# Minibinder edits on a Tat signal-bearing protein

The target is a bacterial protein annotated as a twin-arginine translocation pathway signal; the sequence shown may be one domain of it. The binder is a 71-residue minibinder with a short N-terminal loop and two helices.

Target sequence: MTNRRDFLKKSIFLGTGLLVSPSELFSYRLPVDRTIKLYNTHTGEHLKATYWAKDHFVFSEIDRLNHFLRDYRTGDIKKFDVKLFDLLYAIQLIRDTNKPFQVLSGYRSPKTNEMLRKKTEGVAKNSFHLKAKAIDINLPGTELGDLKKLSMFLKRGGVGYYPKSGFMHIDTGPIRYWHKG

Starting binder sequence: QSYIEQQSAADELLMAAMKFKILELQEALKRLTPAEGVATRADLEATKARLQAVQDDYARLQVEAERRRRQ

This is the structural model for those sequences.
């Protein structure tokens, strides 16, 4: 005889099985809303932002994204290109994961970019990080090389592959690809 | 007009992402066949179901994107 817990599991599964199986289990349904999940590796901050809902940008959520992606060294905030959020959303959607992107870098102020240029070879003087059009990420559970392949396939900007440092750069600038390390 | 352009760009991006996923799943199915290696029946069934779901979503988005472009 099924106990109360087993009955509730079967009832939930049967009652919601027709609604739950294809949409909740696979995350392939086209959601009305666009949500991205991020973790800042330097500040420890988490963000789940629904920046598009009910056929409109949600500007308070975009403000939360811009603050999250601020130059963590200086506190400077710059408005991001919203096409970058759509790119992150598309990647997160088809990787079928509930894990956040690990964010290593978002906006870089001129001060921060110049400091990094002096300490690190290969930091560009005119980086798209300066324009709030770039992000450095990885995605737990996805091989970095596979993340690179997907990003290159999408053809929505620059893709930089940094396997020794454990991240990938994406931006909404001209289409170009590079490998460091 | 800008709104329509942004939505059309999002449609194109999502369709491109779904195309990548379809290709990835089709390749995974090749490896799950008896000729390519060891697979459980559960893994094969799950991969087929995921492929069908993405193909259905792609077809729905394609129709929706065409409808939006003709507005």
């Amino acid at each position: 005889m099924t106990n109360r817990r087993d009955f509730l599991k079967k009832s939930i599964f049967l009652g919601t099985g027709l609604l739950v199986s294809p949409s909740e289990l696979f995350s392939y349904r086209l959601p009305v809303d666009r949500t991205i999940k991020l973790y800042n590796t330097h500040t420890g901050e988490h963000l789940k932002a629904t920046y598009w809902a009910k056929d409109h940008f949600v500007f308070s959520e975009i403000d939360r994204l811009n603050h999250f992606l601020r130059d963590y060294r200086t506190g400077d905030i710059k408005k991001f290109d919203v096409k970058l959020f759509d790119l992150l959303y598309a990647i997160q959607l088809i990787r079928d994961t509930n894990k956040p992107f690990q964010v290593l870098s978002g906006y870089r102020s001129p001060k921060t970019n110049e400091m990094l240029r002096k300490k690190t070879e290969g930091v560009a003087k005119n980086s798209f990080h300066l324009k709030a059009k770039a992000i450095d990420i990885n995605l737990p559970g996805t091989e970095l090389g596979d993340l690179k392949k997907l990003s290159m396939f999408l053809k929505r900007g620059g893709v930089g592959y940094y396997p020794k440092s454990g991240f990938m750069h994406i931006d909404t600038g001209p289409i170009r690809y590079w490998h460091k390390g | 007009q800008s709104y329509i352009e942004q939505q059309s760009a999002a449609d194109e991006l999502l369709m491109a992402a779904m195309k990548f996923k379809i290709l990835e799943l089709q390749e995974a199915l090749k490896r799950l066949t008896p000729a390519e290696g060891v697979a459980t029946r559960a893994d094969l069934e799950a991969t087929k179901a995921r492929l069908q779901a993405v193909q259905d979503d792609y077809a729905r988005l394609q129709v929706e994107a065409e409808r939006r472009r003709r507005q």

## The site

The target offers a largely greasy surface with charges around it. Leu87, Ala90, Ile94, Leu150, Phe153 and Leu154 supply the greasy part, Tyr28, Leu30 and Trp52 add more bulk, and Arg34, Asp86, Arg95 and Asp96 bring charge.

In the starting design, helix 1 of the binder does most of the work. Its Leu13 sits among target Asp86, Leu87, Ala90, Leu154 and Arg156, and its Phe20 lies against Lys149, Leu150 and Phe153. Binder Glu24 forms a salt bridge with target Arg95, and binder Gln7 hydrogen-bonds to target Arg34. The binder's loop residue Tyr3 rests on target Trp52. Helix 2 contributes less, chiefly a salt bridge from Arg50 to target Asp96.

Structures and outcomes here are all computed, not measured: each verdict reflects how a structure prediction model rates that mutant's interface. Each mutant is compared with the running best, which at first is the starting design.

## F20V/A46L

This mutant trims Phe20 on helix 1 and enlarges Ala46 on helix 2. The modelled interaction gets weaker, so the running best is unchanged. Phe20 lies against target Lys149, Leu150 and Phe153; Val20 keeps Phe153, picks up Ile94 and loses the other two. Residue 46 has no lasting contact with the target before or after. The smaller, non-aromatic side chain probably covers less of this greasy patch, though the paired edit leaves that unproven.

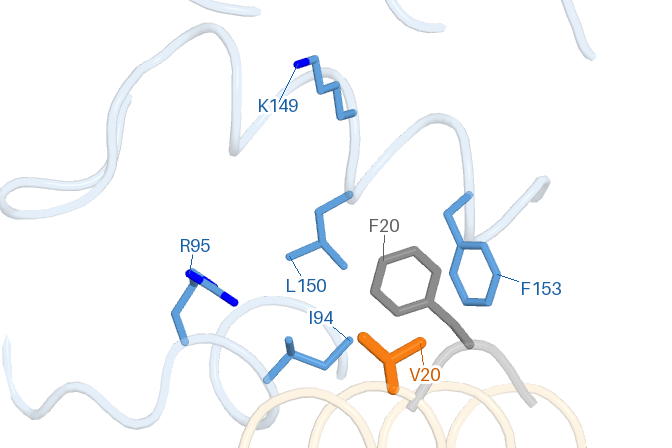
Close-up of F20V, with the old side chain in gray, the new one in orange and target residues Ile94, Arg95, Lys149, Leu150 and Phe153 in blue. Only one of the repeated predictions is pictured each time, with dashes for its possible hydrogen bonds; some don't hold up in repeat predictions, and the text doesn't count them.

## A10T/A16V

Both edits enlarge small alanines on helix 1. Together they are expected to hurt binding, and neither is kept. Ala10 only grazes target Arg34 and Asp86, whereas Thr10 rests on Arg34 and hydrogen-bonds to Asp86. Val16 likewise sits more firmly against target Phe153 and Leu154 than Ala16 does. Contacts increase at both positions, so they do not explain the result.

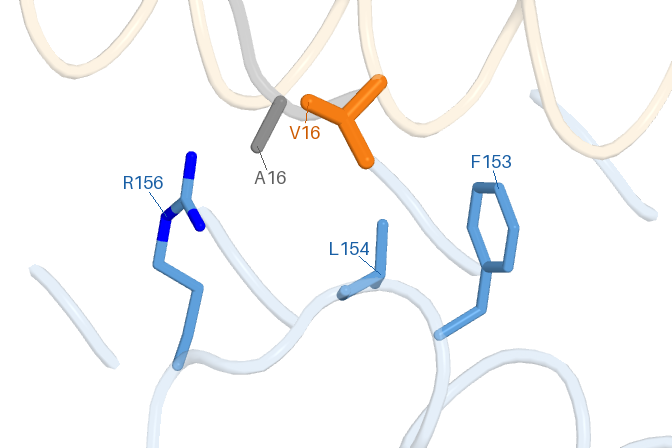
Close-up of A16V, with target residues Phe153, Leu154 and Arg156.

## L13Q/A53N

Here two nonpolar residues become polar amides, Leu13 on helix 1 and Ala53 on helix 2. The mutant is predicted to destabilize the complex strongly, and the running best stands. Leu13 starts out amid target Asp86, Leu87, Ala90, Leu154 and Arg156, while Ala53 touches target Tyr28. The model cannot place either replacement reliably, so their new contacts cannot be read. A polar side chain is likely a poor match for the greasy surroundings of residue 13, but A53N may contribute too.

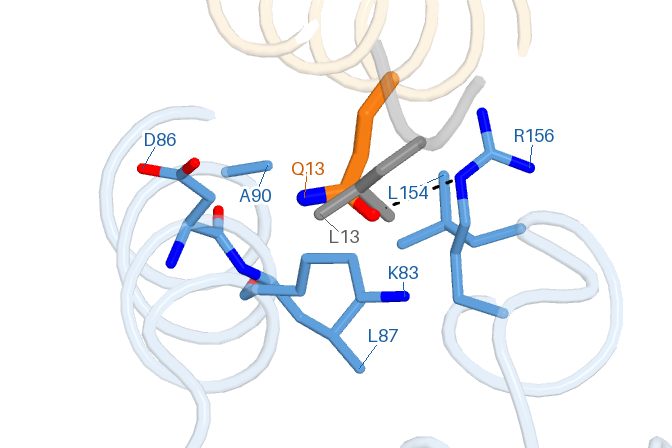
Close-up of L13Q, with target residues Lys83, Asp86, Leu87, Ala90, Leu154 and Arg156.

## K19L/D57A

These edits remove a positive charge from helix 1 and a negative one from helix 2. Predicted binding stays about level, and neither edit is carried forward. Leu19 rests on target Phe153 just as Lys19 does. Asp57 merely brushes target Tyr28 and Leu30, and Ala57 loses even that. The binder shifts on the target, yet little of substance changes at the edited positions, which fits the flat outcome.

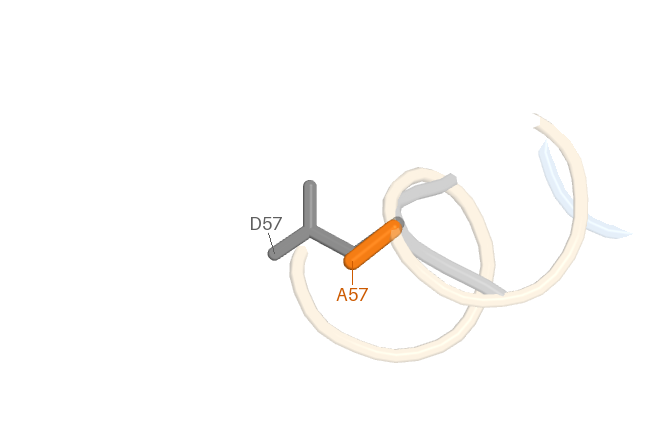
Close-up of D57A, the old binder laid onto the new pose, with no target residue close enough to be drawn.

## M18I/R50Y

Met18 on helix 1 becomes a branched residue, and Arg50 on helix 2 becomes an aromatic one. The modelled interaction is essentially unchanged, so the running best remains. Ile18 keeps Met18's contact with target Leu30. Arg50 gives up its salt bridge with target Asp96, which Tyr50 only skims. As the binder shifts, its Asp57 comes to rest on target Phe26. The salt bridge may therefore matter little here, unless the other changes offset its loss.

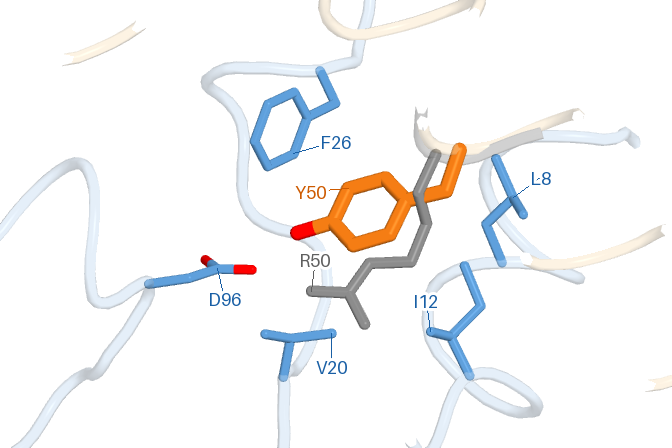
Close-up of R50Y, the old binder laid onto the new pose, with target residues Leu8, Ile12, Val20, Phe26 and Asp96.

## E24R/A49R

Two arginines come in, one replacing Glu24 on helix 1 and the other Ala49 on helix 2. The pair is expected to hurt binding and is not kept. Glu24 has a salt bridge with target Arg95; Arg24 instead hydrogen-bonds to the backbone of target Ile94. Residue 49 makes no lasting contact either way. The binder moves, its Gln6 leaves target Phe57, and its Arg68 gains a salt bridge with target Asp55. Losing the opposite charge to Arg95 is a plausible cause, but A49R is not ruled out.

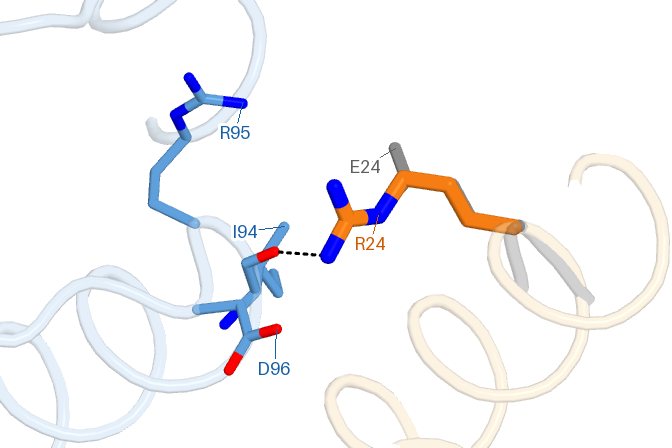
Close-up of E24R, the old binder laid onto the new pose, with target residues Ile94, Arg95 and Asp96.

## A17R/F20L

On helix 1, a long charged residue replaces Ala17 and a leucine replaces Phe20. The modelled interaction gets much weaker, and the running best holds. Ala17 touches target Ile94, while Phe20 covers Lys149, Leu150 and Phe153. Neither new side chain is placed with confidence, so what they touch is uncertain. Arginine's bulk and charge probably suit the spot beside Ile94 badly, though the mutant does not separate this from the loss of the aromatic ring.

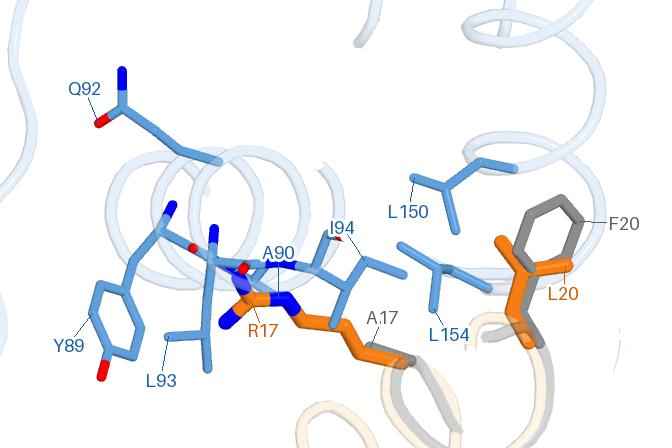
Close-up of F20L and A17R, the mutant laid onto the earlier design's pose, with target residues Tyr89, Ala90, Gln92, Leu93, Ile94, Leu150 and Leu154.

## Y3V/K19L

Loop residue Tyr3 becomes a small valine, and Lys19 on helix 1 again becomes leucine. Predicted binding barely changes, and the running best is kept. Tyr3 rests on target Trp52; Val3 only grazes Trp52 and Asp55. Leu19 maintains the contact with target Phe153. The tyrosine's aromatic contact seems to add little in this setting.

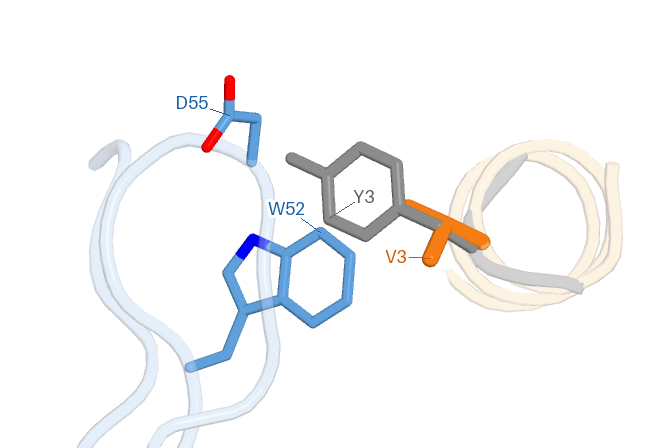
Close-up of Y3V, the old binder laid onto the new pose, with target residues Trp52 and Asp55.

## Y3N/A10Q

This mutant puts amide side chains at loop position 3 and helix 1 position 10. The modelled interaction gets stronger, so both edits are carried forward in a new running best. Asn3 stays on target Trp52, adds contact with Asp55 and hydrogen-bonds to that residue's backbone. Gln10 rests on target Arg34 and Asp86, which Ala10 only grazes. Longer reach at position 10 and polarity at position 3 may both help, but the mutant does not divide the credit.

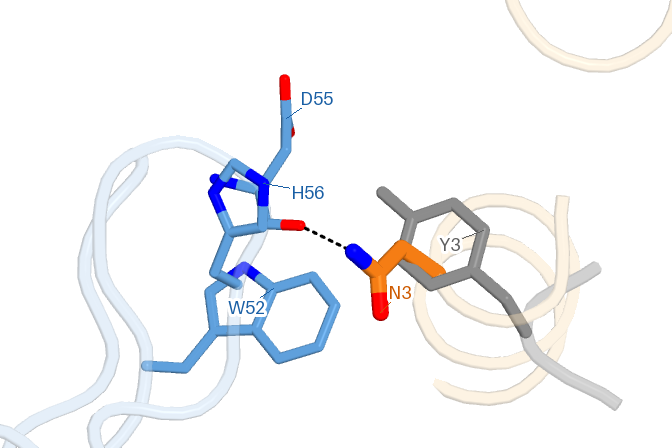
Close-up of Y3N, with target residues Trp52, Asp55 and His56.

## Q10F/D43E

Gln10 on helix 1 becomes a large aromatic residue, and Asp43 on helix 2 becomes glutamate, with its charge unchanged. The mutant is predicted to stabilize the complex further; both edits join Y3N in the running best. Phe10 keeps target Arg34 and Asp86 and adds Tyr89. Residue 43 has no lasting target contact in either form. Nearby, binder Asn3 leaves Trp52, and Gln7 trades hydrogen bonds to Arg34 and Trp52 for a packing contact with Trp52. Phe10's greater aromatic surface is the likelier source of the gain.

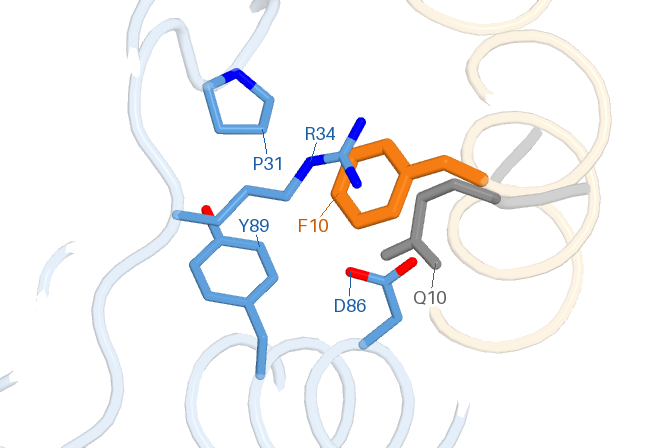
Close-up of Q10F, with target residues Pro31, Arg34, Asp86 and Tyr89.

## N3Y/F10S

One edit restores the original tyrosine in the loop; the other shrinks Phe10 to a small polar residue. The modelled interaction gets much weaker, and neither edit is kept. Tyr3 only skims target Trp52, Asp55 and His56, where Asn3 has no lasting contact. Ser10 hydrogen-bonds to target Arg34 and Asp86 but loses Tyr89. Binder Gln6 also gives up its contacts with Arg34 and Trp52. Serine probably covers too little surface to replace phenylalanine, though N3Y may share the blame.

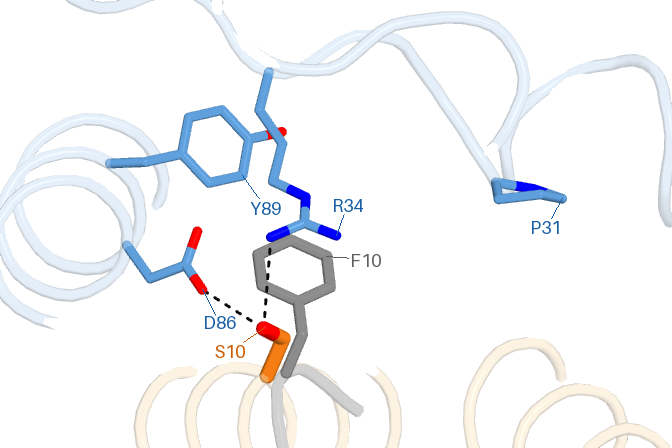
Close-up of F10S, with target residues Pro31, Arg34, Asp86 and Tyr89.

## N3Y/V63A

The loop tyrosine returns again, this time alongside a smaller residue at helix 2 position 63. The pair is expected to hurt binding badly, and the running best stays put. Neither position has a lasting target contact before or after. The visible changes lie elsewhere: binder Gln6 loses hydrogen bonds to target Arg34 and Asp86 and its contact with Trp52, while Gln7 gains a hydrogen bond to Arg34. How the edits bring this about is not clear from the contacts.

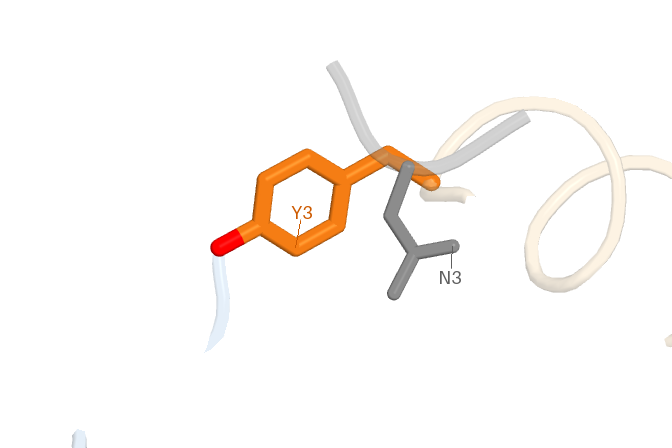
Close-up of N3Y, with no target residue close enough to be drawn.

## L14F/A17Y

Two larger aromatic residues enter helix 1. The mutant is predicted to destabilize the complex strongly, so the running best is unchanged. Leu14 only brushes target Tyr89, Ala90 and Leu93, while Phe14 lies against Tyr28, Arg29, Leu30, Pro31 and Leu93. Tyr17 keeps Ala17's contact with Ile94 and adds Tyr28 and Leu93. Yet the binder shifts, and its Gln6 loses Arg34, Trp52 and Asp86. The added bulk may force that shift, which would make the new contacts a poor trade.

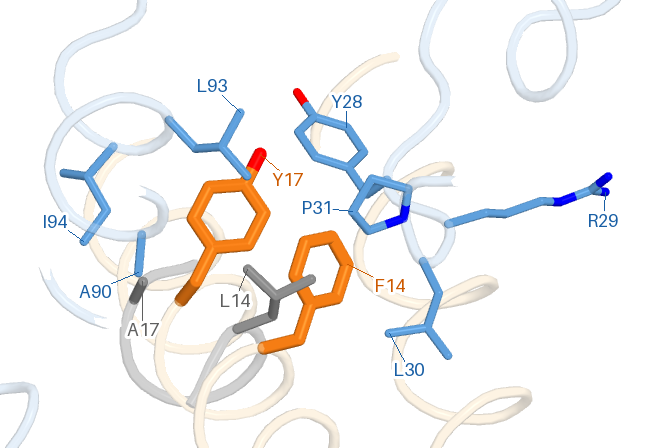
Close-up of L14F and A17Y, with target residues Tyr28, Arg29, Leu30, Pro31, Ala90, Leu93 and Ile94.

## L13I/E45S

Leu13 on helix 1 becomes its branched isomer, and Glu45 on helix 2 becomes a small neutral residue. The modelled interaction gets weaker, and neither edit is adopted. Leu13 reaches target Asp86, Leu87, Ala90, Leu154 and Arg156; Ile13 keeps only Leu87 and Arg156. Residue 45 has no lasting target contact. Isoleucine is equally greasy, so its different shape may explain the poorer coverage, with E45S a remaining doubt.

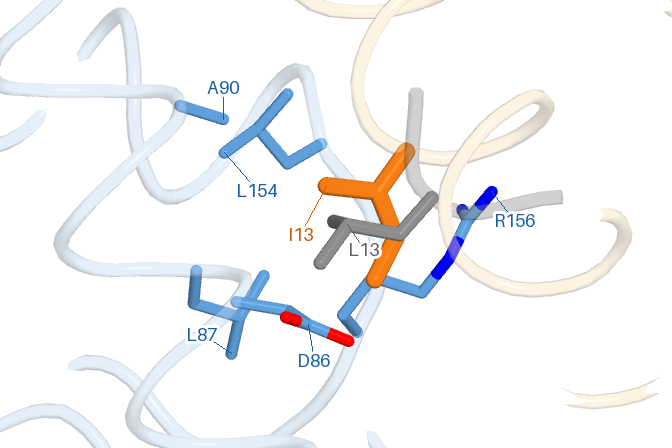
Close-up of L13I, with target residues Asp86, Leu87, Ala90, Leu154 and Arg156.

## L14V/F20H

Leu14 is shortened, and Phe20 becomes a more polar aromatic residue, both on helix 1. Predicted binding is about the same, and the running best is retained. Val14 lies against target Leu30 and Leu93. His20 keeps all three of Phe20's partners: Lys149, Leu150 and Phe153. Binder Gln7 swaps its Trp52 contact for a hydrogen bond to Arg34. An aromatic ring at position 20 may be enough to hold that patch.

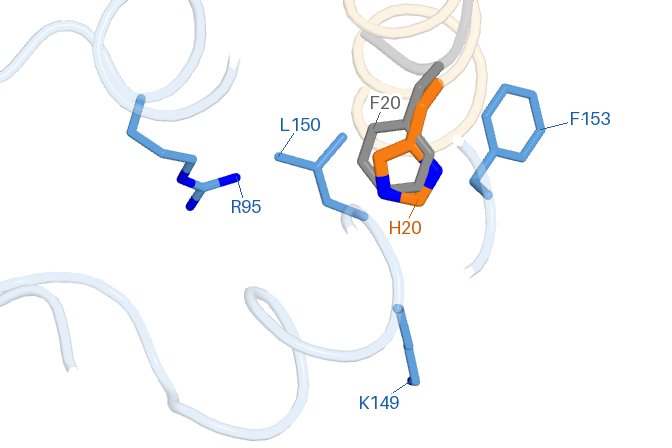
Close-up of F20H, with target residues Arg95, Lys149, Leu150 and Phe153.

## A49K/D57E

Helix 2 gains a lysine at position 49 and a longer acidic side chain at position 57. The mutant is expected to hurt binding, so neither edit is carried forward. Residue 49 still makes no lasting target contact. Glu57, unlike Asp57, touches target Tyr28, Arg29 and Leu30, with a salt bridge to Arg29 and a hydrogen bond to the backbone of Leu30. Meanwhile, binder Gln6 loses Arg34, Trp52 and Asp86. The local gains evidently do not make up for whatever the shifted pose costs.

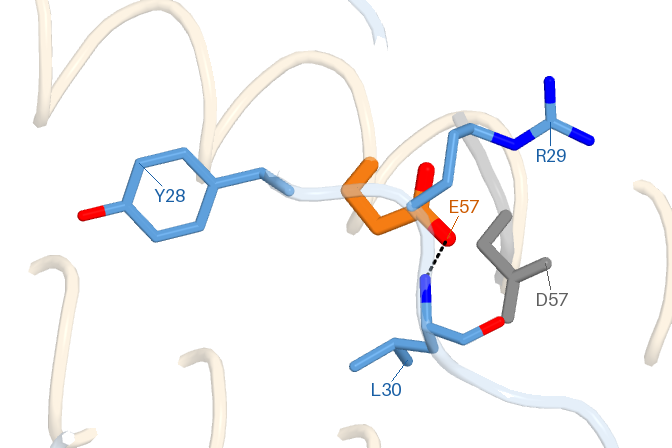
Close-up of D57E, the old binder laid onto the new pose, with target residues Tyr28, Arg29 and Leu30.

## L13F/R41Y

Leu13 on helix 1 becomes a bulkier aromatic residue, and Arg41 on helix 2 becomes tyrosine. The modelled interaction gets much weaker, and the running best stands. Phe13 touches the same target residues as Leu13: Asp86, Leu87, Ala90, Leu154 and Arg156. Residue 41 has no lasting target contact, and binder Gln7 even gains hydrogen bonds to Arg34 and Trp52. Phenylalanine may be too large for this spot, but the contacts themselves do not show why binding should suffer.

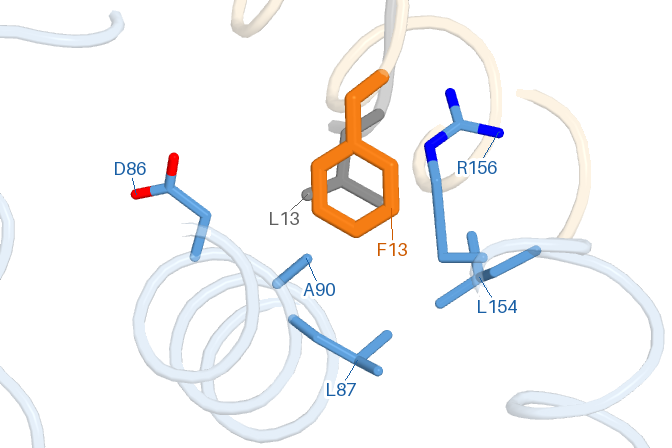
Close-up of L13F, with target residues Asp86, Leu87, Ala90, Leu154 and Arg156.

## The overall best

The best design is the Q10F/D43E mutant, which also carries Y3N. Relative to the start it has Asn3, Phe10 and Glu43, and its modelled interaction is far stronger.

Final binder sequence: QSNIEQQSAFDELLMAAMKFKILELQEALKRLTPAEGVATRAELEATKARLQAVQDDYARLQVEAERRRRQ

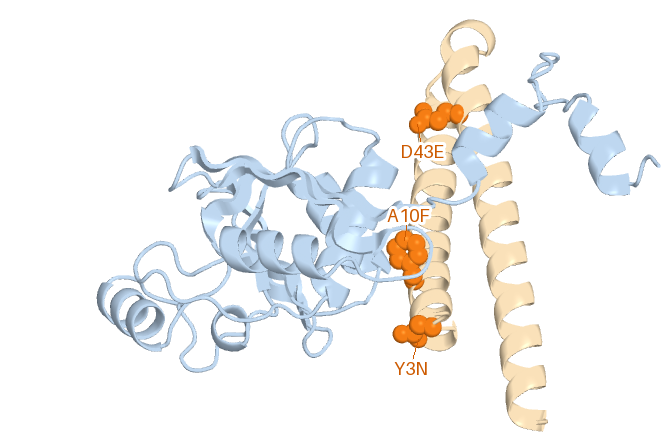
The whole final complex, with the target in pale blue, the binder in pale orange and the side chains that differ from the start as orange spheres.

## What this target wants from a binder

The predictions favor a helix that lays a greasy face along target Leu87, Ala90, Ile94, Leu150 and Phe153. Position 13 calls for leucine: the mutants with glutamine, isoleucine or phenylalanine there all fare worse, though each carries a second edit. Position 10, facing Arg34, Asp86 and Tyr89, appears to favor a large side chain, with phenylalanine the best seen. Position 20 seems to want an aromatic ring; histidine holds level, while the mutants with valine or leucine do worse.

Position 17 is best kept small, since both mutants that enlarge it fall far behind, again with partner edits. Position 14 tolerates valine but perhaps not phenylalanine. An acidic residue at position 24 suits target Arg95, and asparagine looks preferable to tyrosine at position 3, although no mutant tests either alone. Positions 18, 19 and 50 seem more forgiving of the changes tried.

Avoid polar or oversized residues in the middle of the greasy face, and don't judge an edit by its new contacts alone. Several mutants gain contacts at the edited residue and are still predicted to bind less well, often as binder Gln6 loses its hold on Arg34, Asp86 and Trp52.